# Nanobody variants against a CbrC family protein

The target is a CbrC family protein from Enterobacterales.

Target sequence: MSRFNYMSDNYLTTIFTEDSFTCDCCRKVSDLKYIGPQYSSVTNDAMLCTQCIQTGEAVESGLVSFFNEIDHECVDGNVSSEICYRTPGFFTWQDQEWATHCNDACEFHGDASAQDIIDADEKTIHTWMERYDQSRKDWESFMTGYAPGGDQGVYKFICKHCNAIVINWDFS

Starting nanobody, numbered sequentially along the chain: QLQLVESGGGLVQAGGSMRLSCAASGSVSSYLMGWHRQAPGKQRELVAAIIGDRTYYDDSVKGRFTISRDNTKNTVYLQMNSLKVEDTAVYYCARGPIGTWEFDYWGQGTQVTVSS

All structures and outcomes here are computed from models of the binding interface, not measured.

1. D53T replaces the binder's Asp53, a CDR2 residue that only grazes target Gly149. The substitution is expected to leave the strength of the complex about unchanged. Thr53 brushes target Asp111 and Gly149, probably too lightly to matter. The starting design remains the running best.

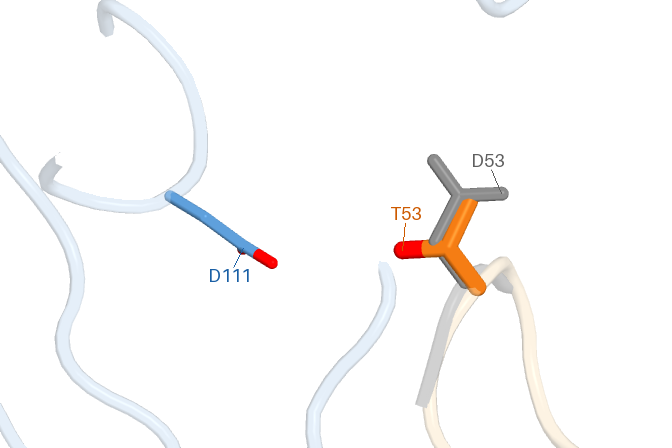
D53T beside target Asp111, with the old side chain in gray, the new one in orange and the target in blue. Only one of the repeated predictions is pictured each time, with dashes for its possible hydrogen bonds; the text follows the consensus of the predictions, so the two can differ.

2. Y31R and Y105I are made together. In CDR1, Tyr31 rests against target Gln38 and hydrogen-bonds to the backbone of target Asn44, while Tyr105 in CDR3 has no lasting contact. This candidate is predicted to bind far less avidly than the running best and is dropped. Arg31 reaches the target's Gln38 backbone, Tyr39 and Asp45, forming a salt bridge with the last. Binder Ser27 and Ser30 also gain hydrogen bonds to that aspartate, but binder Ser30, Arg95 and Trp101 lose theirs to the target backbone. These losses may outweigh the gains, though neither substitution can be blamed alone.

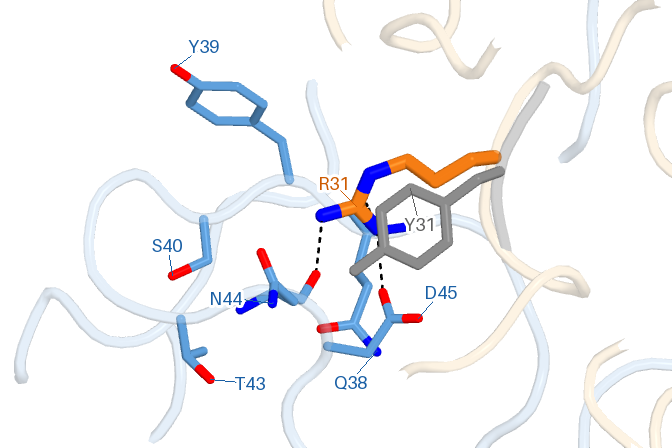
Y31R among target Gln38, Tyr39, Asn44 and Asp45.

3. A49Y and G99I enlarge two small binder residues. Ala49 in CDR2 lightly touches target Trp93, and Gly99 in CDR3 skims target Trp93 and Gln94. The variant shows greatly reduced binding in the prediction and is set aside. It cannot be placed reliably on the target, so its contacts are unknown. One or both larger side chains may lack room near the target's tryptophan.

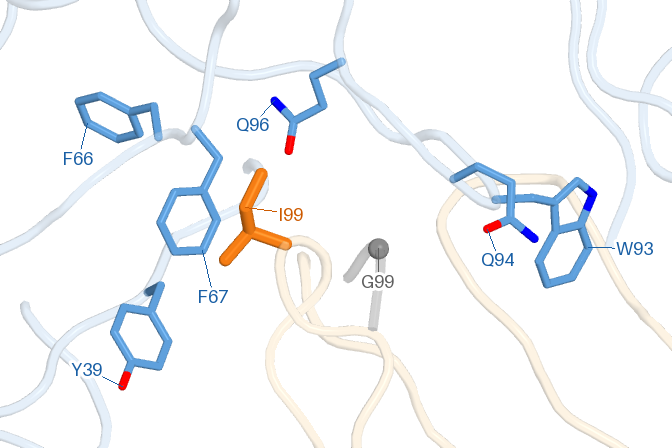
G99I laid onto the earlier design's pose, near target Tyr39, Phe67, Trp93, Gln94 and Gln96.

4. T55V changes CDR2 Thr55, which makes two hydrogen bonds to the backbone of target Gly149, one through its own backbone. With T55V, the modelled binder may well bind just as before, and the running best stands. Valine keeps the bond between backbones and loses the other, while binder Ser30 gains one to the backbone of target Ile35. The threonine hydroxyl appears dispensable.

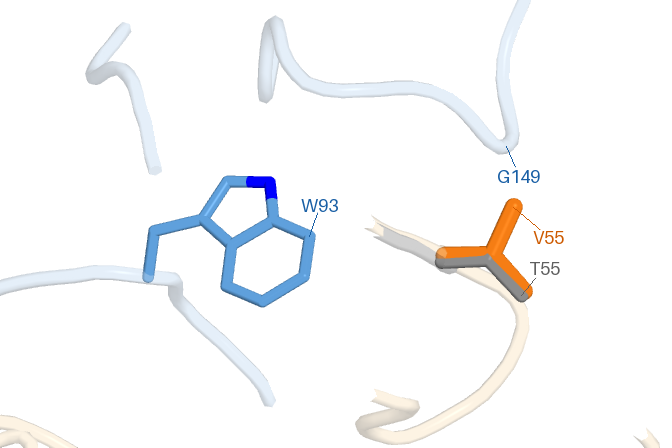
T55V with target Trp93 and Gly149.

5. G52Y and T55L both fall in CDR2, where Gly52 just reaches target Phe91 and Thr55 bonds to target Gly149. Against the target, this candidate is predicted to perform worse than the running best, and it is not kept. Tyr52 packs against target Phe91, and Leu55 retains only the bond between backbones. In CDR1, Ser30 and Tyr31 gain hydrogen bonds, but Ser30 no longer rests on target Pro37. Added bulk may shift how the binder sits, although the two substitutions cannot be separated.

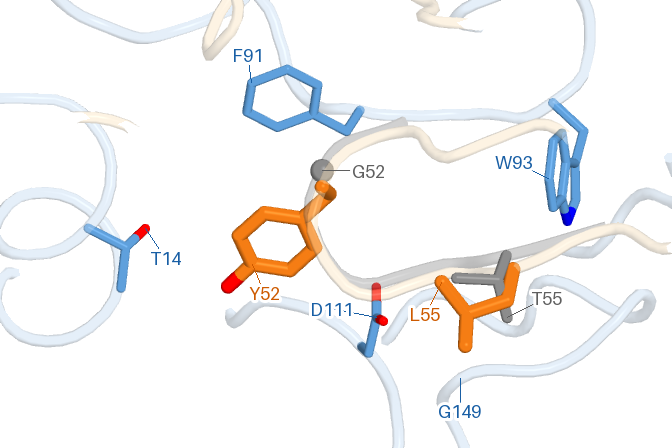
G52Y and T55L near target Phe91, Trp93, Asp111 and Gly149.

6. I51V shortens CDR2 Ile51, which lies against target Phe91 and Trp93. The predicted affinity of the variant comes out ahead, and it becomes the running best. Val51 touches the same aromatic residues, so the contacts do not explain the gain. A branched side chain with one carbon fewer may simply fit the rings more comfortably.

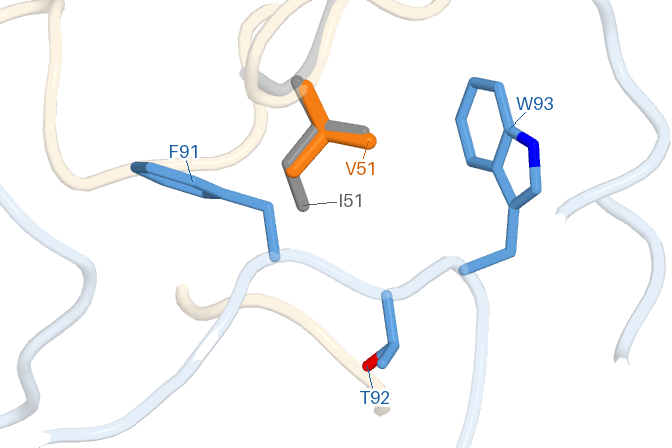
I51V beside target Phe91, Thr92 and Trp93.

7. A49L replaces the binder's Ala49, which is in faint contact with target Trp93. The substitution is expected to weaken the complex and is not carried forward. Leu49 packs against the tryptophan more fully than alanine does. More contact need not be better contact: the leucine may crowd a ring that binder Val51, Arg54, Tyr56 and Trp101 already surround.

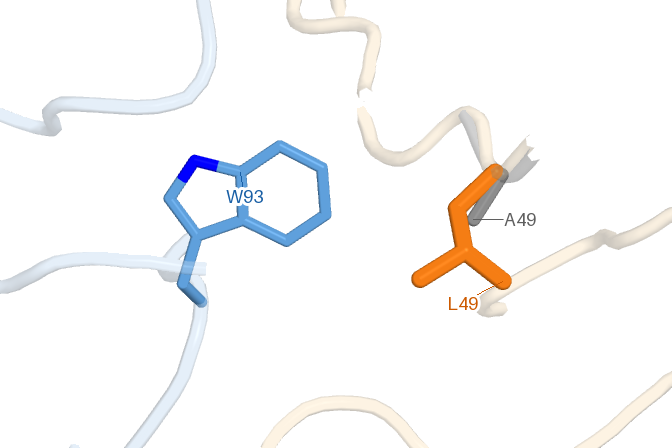
A49L next to target Trp93.

8. S29G and I98V trim two loops. Ser29 in CDR1 grazes target Ile35 and Phe91, and Ile98 in CDR3 sits against target Pro37, Phe91 and Gln96. The variant is predicted to bind more avidly than the running best, so both substitutions join I51V. Gly29 stays marginal, while Val98 keeps target Pro37 and Phe91 and trades Gln96 for Thr92. Elsewhere, binder Ser27 and Thr55 each lose a hydrogen bond, and binder Val51 eases off target Phe91. Valine may suit this largely nonpolar patch, or glycine may relax CDR1, but the credit belongs to the pair.

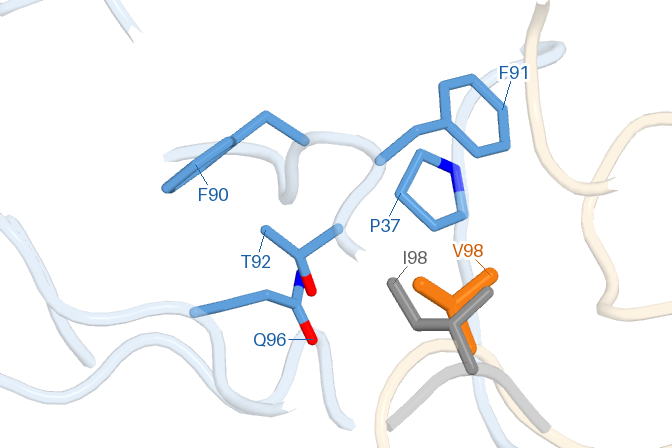
I98V among target Pro37, Phe90, Phe91, Thr92 and Gln96.

9. V51T puts a hydroxyl in place of a methyl on binder Val51, which now packs against target Trp93 alone. The variant shows essentially unchanged binding in the model, and valine stays. Thr51 keeps that contact, binder Ser27 regains its backbone hydrogen bond to target Asp45, and binder Arg54 leans on target Phe91. Since threonine and valine have nearly the same shape, size seems to matter more here than strict hydrophobicity.

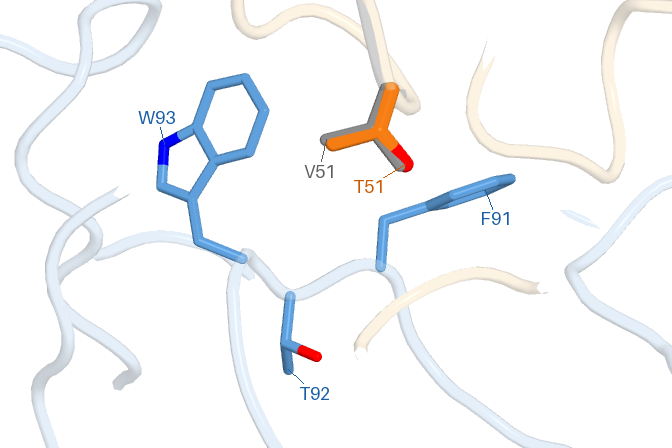
V51T beside target Phe91, Thr92 and Trp93.

10. R54Q and T55N alter neighbors in CDR2. Arg54 forms a salt bridge with target Asp111, hydrogen-bonds to the backbone of target Phe91, and lies along target Trp93, Gly149 and Tyr155. Binder Thr55 pairs its backbone with that of target Gly149. With both substitutions, the binder is predicted to hold the target far less avidly, and the candidate is dropped. No dependable bound structure emerges. Losing the arginine's charge and reach is a plausible cause, though this pair does not isolate it.

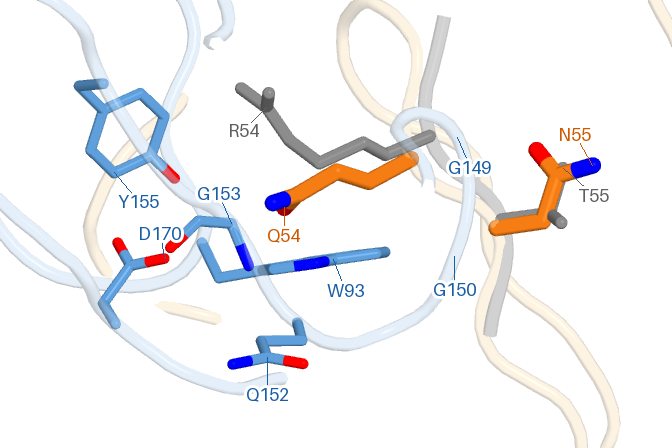
R54Q and T55N laid onto the earlier design's pose, near target Trp93, Gly149 and Tyr155.

11. R54L changes only the binder's Arg54, the partner of target Asp111, Phe91 and Trp93. Against the target, the variant is computed to perform far worse than the running best, so arginine is retained. The way it would bind is again uncertain, but here the loss traces to this one position. Leucine can pack but offers neither a salt bridge nor a side-chain hydrogen bond, which suggests that the long, charged arginine anchors CDR2.

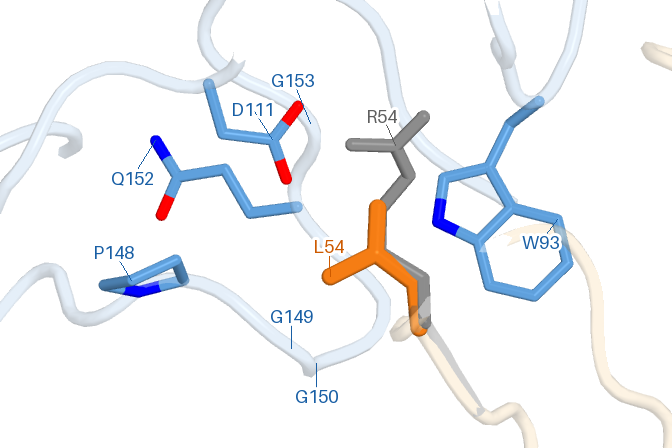
R54L laid onto the earlier design's pose, near target Trp93, Asp111 and Gly149.

12. T55S removes a methyl from binder Thr55, whose backbone bonds to that of target Gly149. Set against the running best, the predicted affinity comes out even, and threonine stays. Ser55 preserves the bond, and binder Val51 regains contact with target Phe91. As with valine at position 55, the side chain probably matters little because the main chain makes the contact.

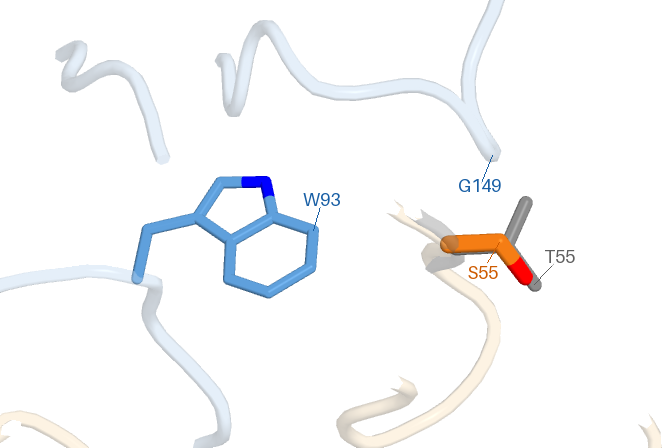
T55S with target Trp93 and Gly149.

13. Y56F and V98E come together. Tyr56 in CDR2 rests on target Trp93 and Ser172, and Val98 in CDR3 on target Pro37, Phe91 and Thr92. The pair is expected to weaken the complex and is set aside. Phe56 keeps the tyrosine's contacts. Glu98 still lies against target Pro37 and Phe91, and it hydrogen-bonds to both the backbone and side chain of target Thr92. Those bonds may not repay the cost of moving a charge out of water into nonpolar surroundings, though Y56F could also contribute.

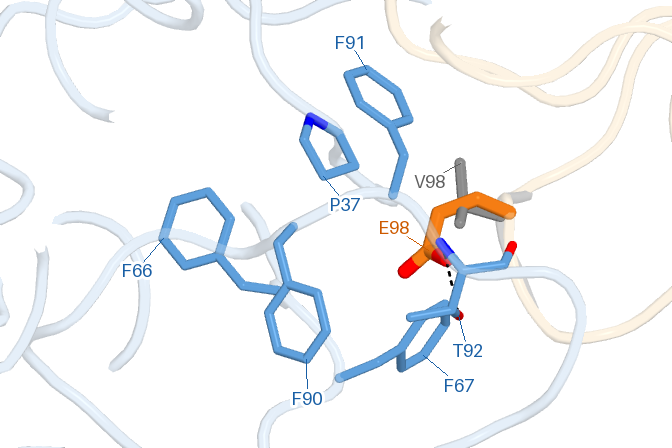
V98E among target Pro37, Phe67, Phe90, Phe91 and Thr92.

14. Y56S removes the ring of binder Tyr56, which packs against target Trp93 and Ser172. The variant is predicted to bind more avidly than the running best and takes its place. Ser56 still touches target Trp93 and now hydrogen-bonds to target Asp151 and Ser172. The gain could come from these bonds or from relief of crowding beside the tryptophan.

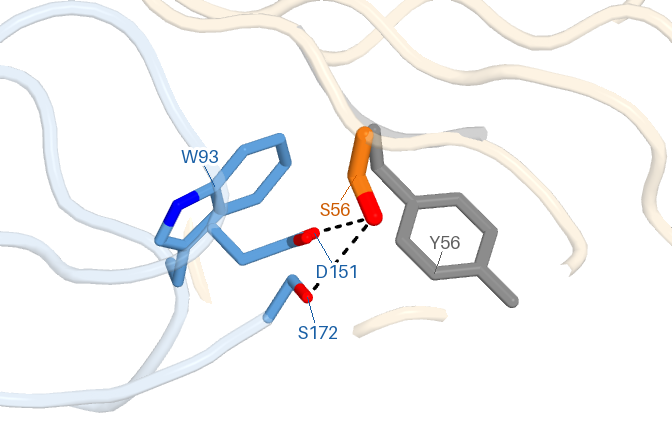
Y56S with target Trp93, Asp151 and Ser172.

15. S56A takes the hydroxyl from binder Ser56, which bonds to target Asp151 and Ser172. The variant shows about the same computed binding, and serine is kept. Ala56 packs against target Trp93 and Asp151 without those hydrogen bonds, and the salt bridge from framework Lys62 to target Asp151 disappears too. Small size, more than polar bonding, therefore seems to explain the advantage over tyrosine.

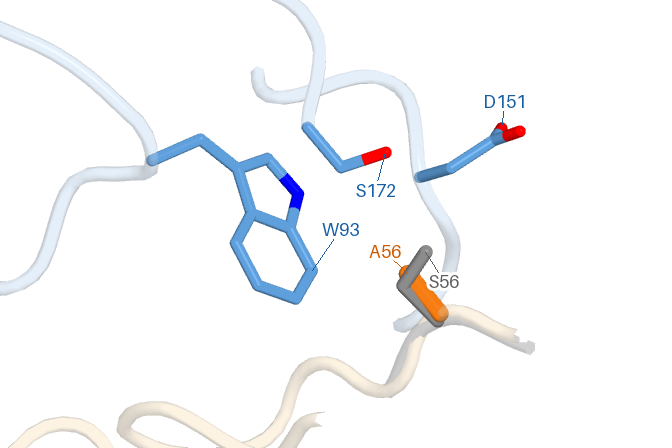
S56A with target Trp93, Asp151 and Ser172.

16. Y31H replaces binder Tyr31, which at this stage rests on target Gln38 and hydrogen-bonds to the target's Asp45 and Asn44 backbone. With Y31H, the modelled binder may well bind much as before, and the running best is unchanged. His31 only brushes those residues and target Phe91. Meanwhile, target Asp45 gains a salt bridge with binder Arg95 and a hydrogen bond with the backbone of binder Ser27, which may make up for the tyrosine's contacts.

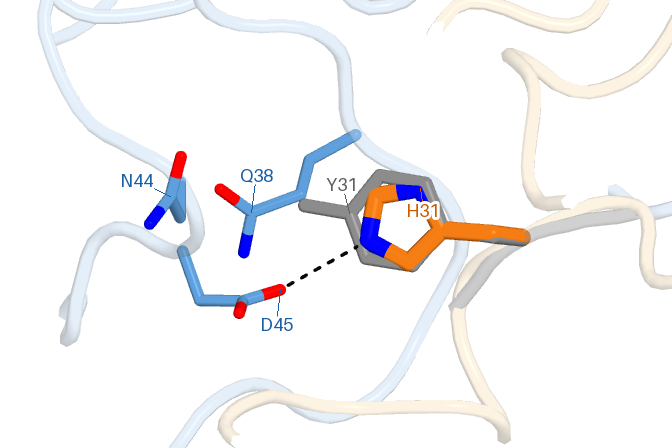
Y31H near target Gln38, Asn44 and Asp45.

17. G52E adds an acidic side chain at binder Gly52, which scarcely meets target Phe91. Against the target, the variant is predicted to perform on par with the running best, and it is not adopted. Glu52 packs against the phenylalanine but brings its negative charge close to target Asp111, so the packing and the repulsion may cancel.

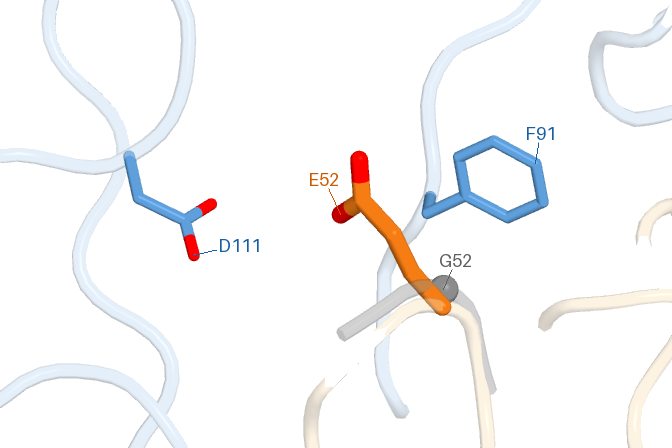
G52E with target Phe91 and Asp111.

The best design overall is candidate 14, which carries S29G, I51V, Y56S and I98V. It is predicted to bind far better than the starting nanobody, and its interface is modelled with confidence.

Final sequence: QLQLVESGGGLVQAGGSMRLSCAASGSVGSYLMGWHRQAPGKQRELVAAIVGDRTSYDDSVKGRFTISRDNTKNTVYLQMNSLKVEDTAVYYCARGPVGTWEFDYWGQGTQVTVSS

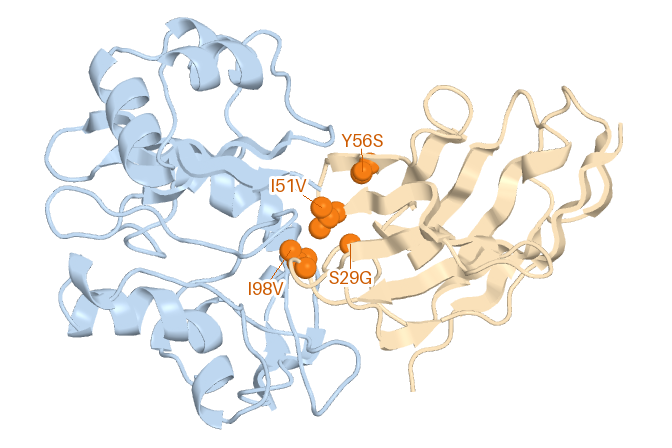
The whole final complex, with the target in pale blue, the binder in pale orange and the side chains that differ from the start as orange spheres.

The predictions favor a binder that fits closely around target Phe91 and Trp93 without crowding them. The clearest requirement is arginine at binder position 54, where it links this aromatic patch to target Asp111. Compact residues do best nearby: valine or threonine at 51, serine or alanine at 56, and alanine at 49. Valine at 98 is favored in combination with glycine at 29. Binder Trp101 against target Trp93, Pro97 against target Tyr39, and the hydrogen bonds from Ser30 and Arg95 to the target backbone also form part of the interface, although no candidate substitutes them.

The binder tolerates histidine at 31, glutamate at 52, threonine at 53, and valine or serine at 55, with no predicted gain. The predictions disfavor replacing Arg54 or enlarging Ala49. On the weaker evidence of paired substitutions, they also caution against Y31R with Y105I, A49Y with G99I, G52Y with T55L, and Y56F with V98E. Around the target's aromatic patch, they favor matching side-chain size to the space over adding bulk or hydrogen bonds.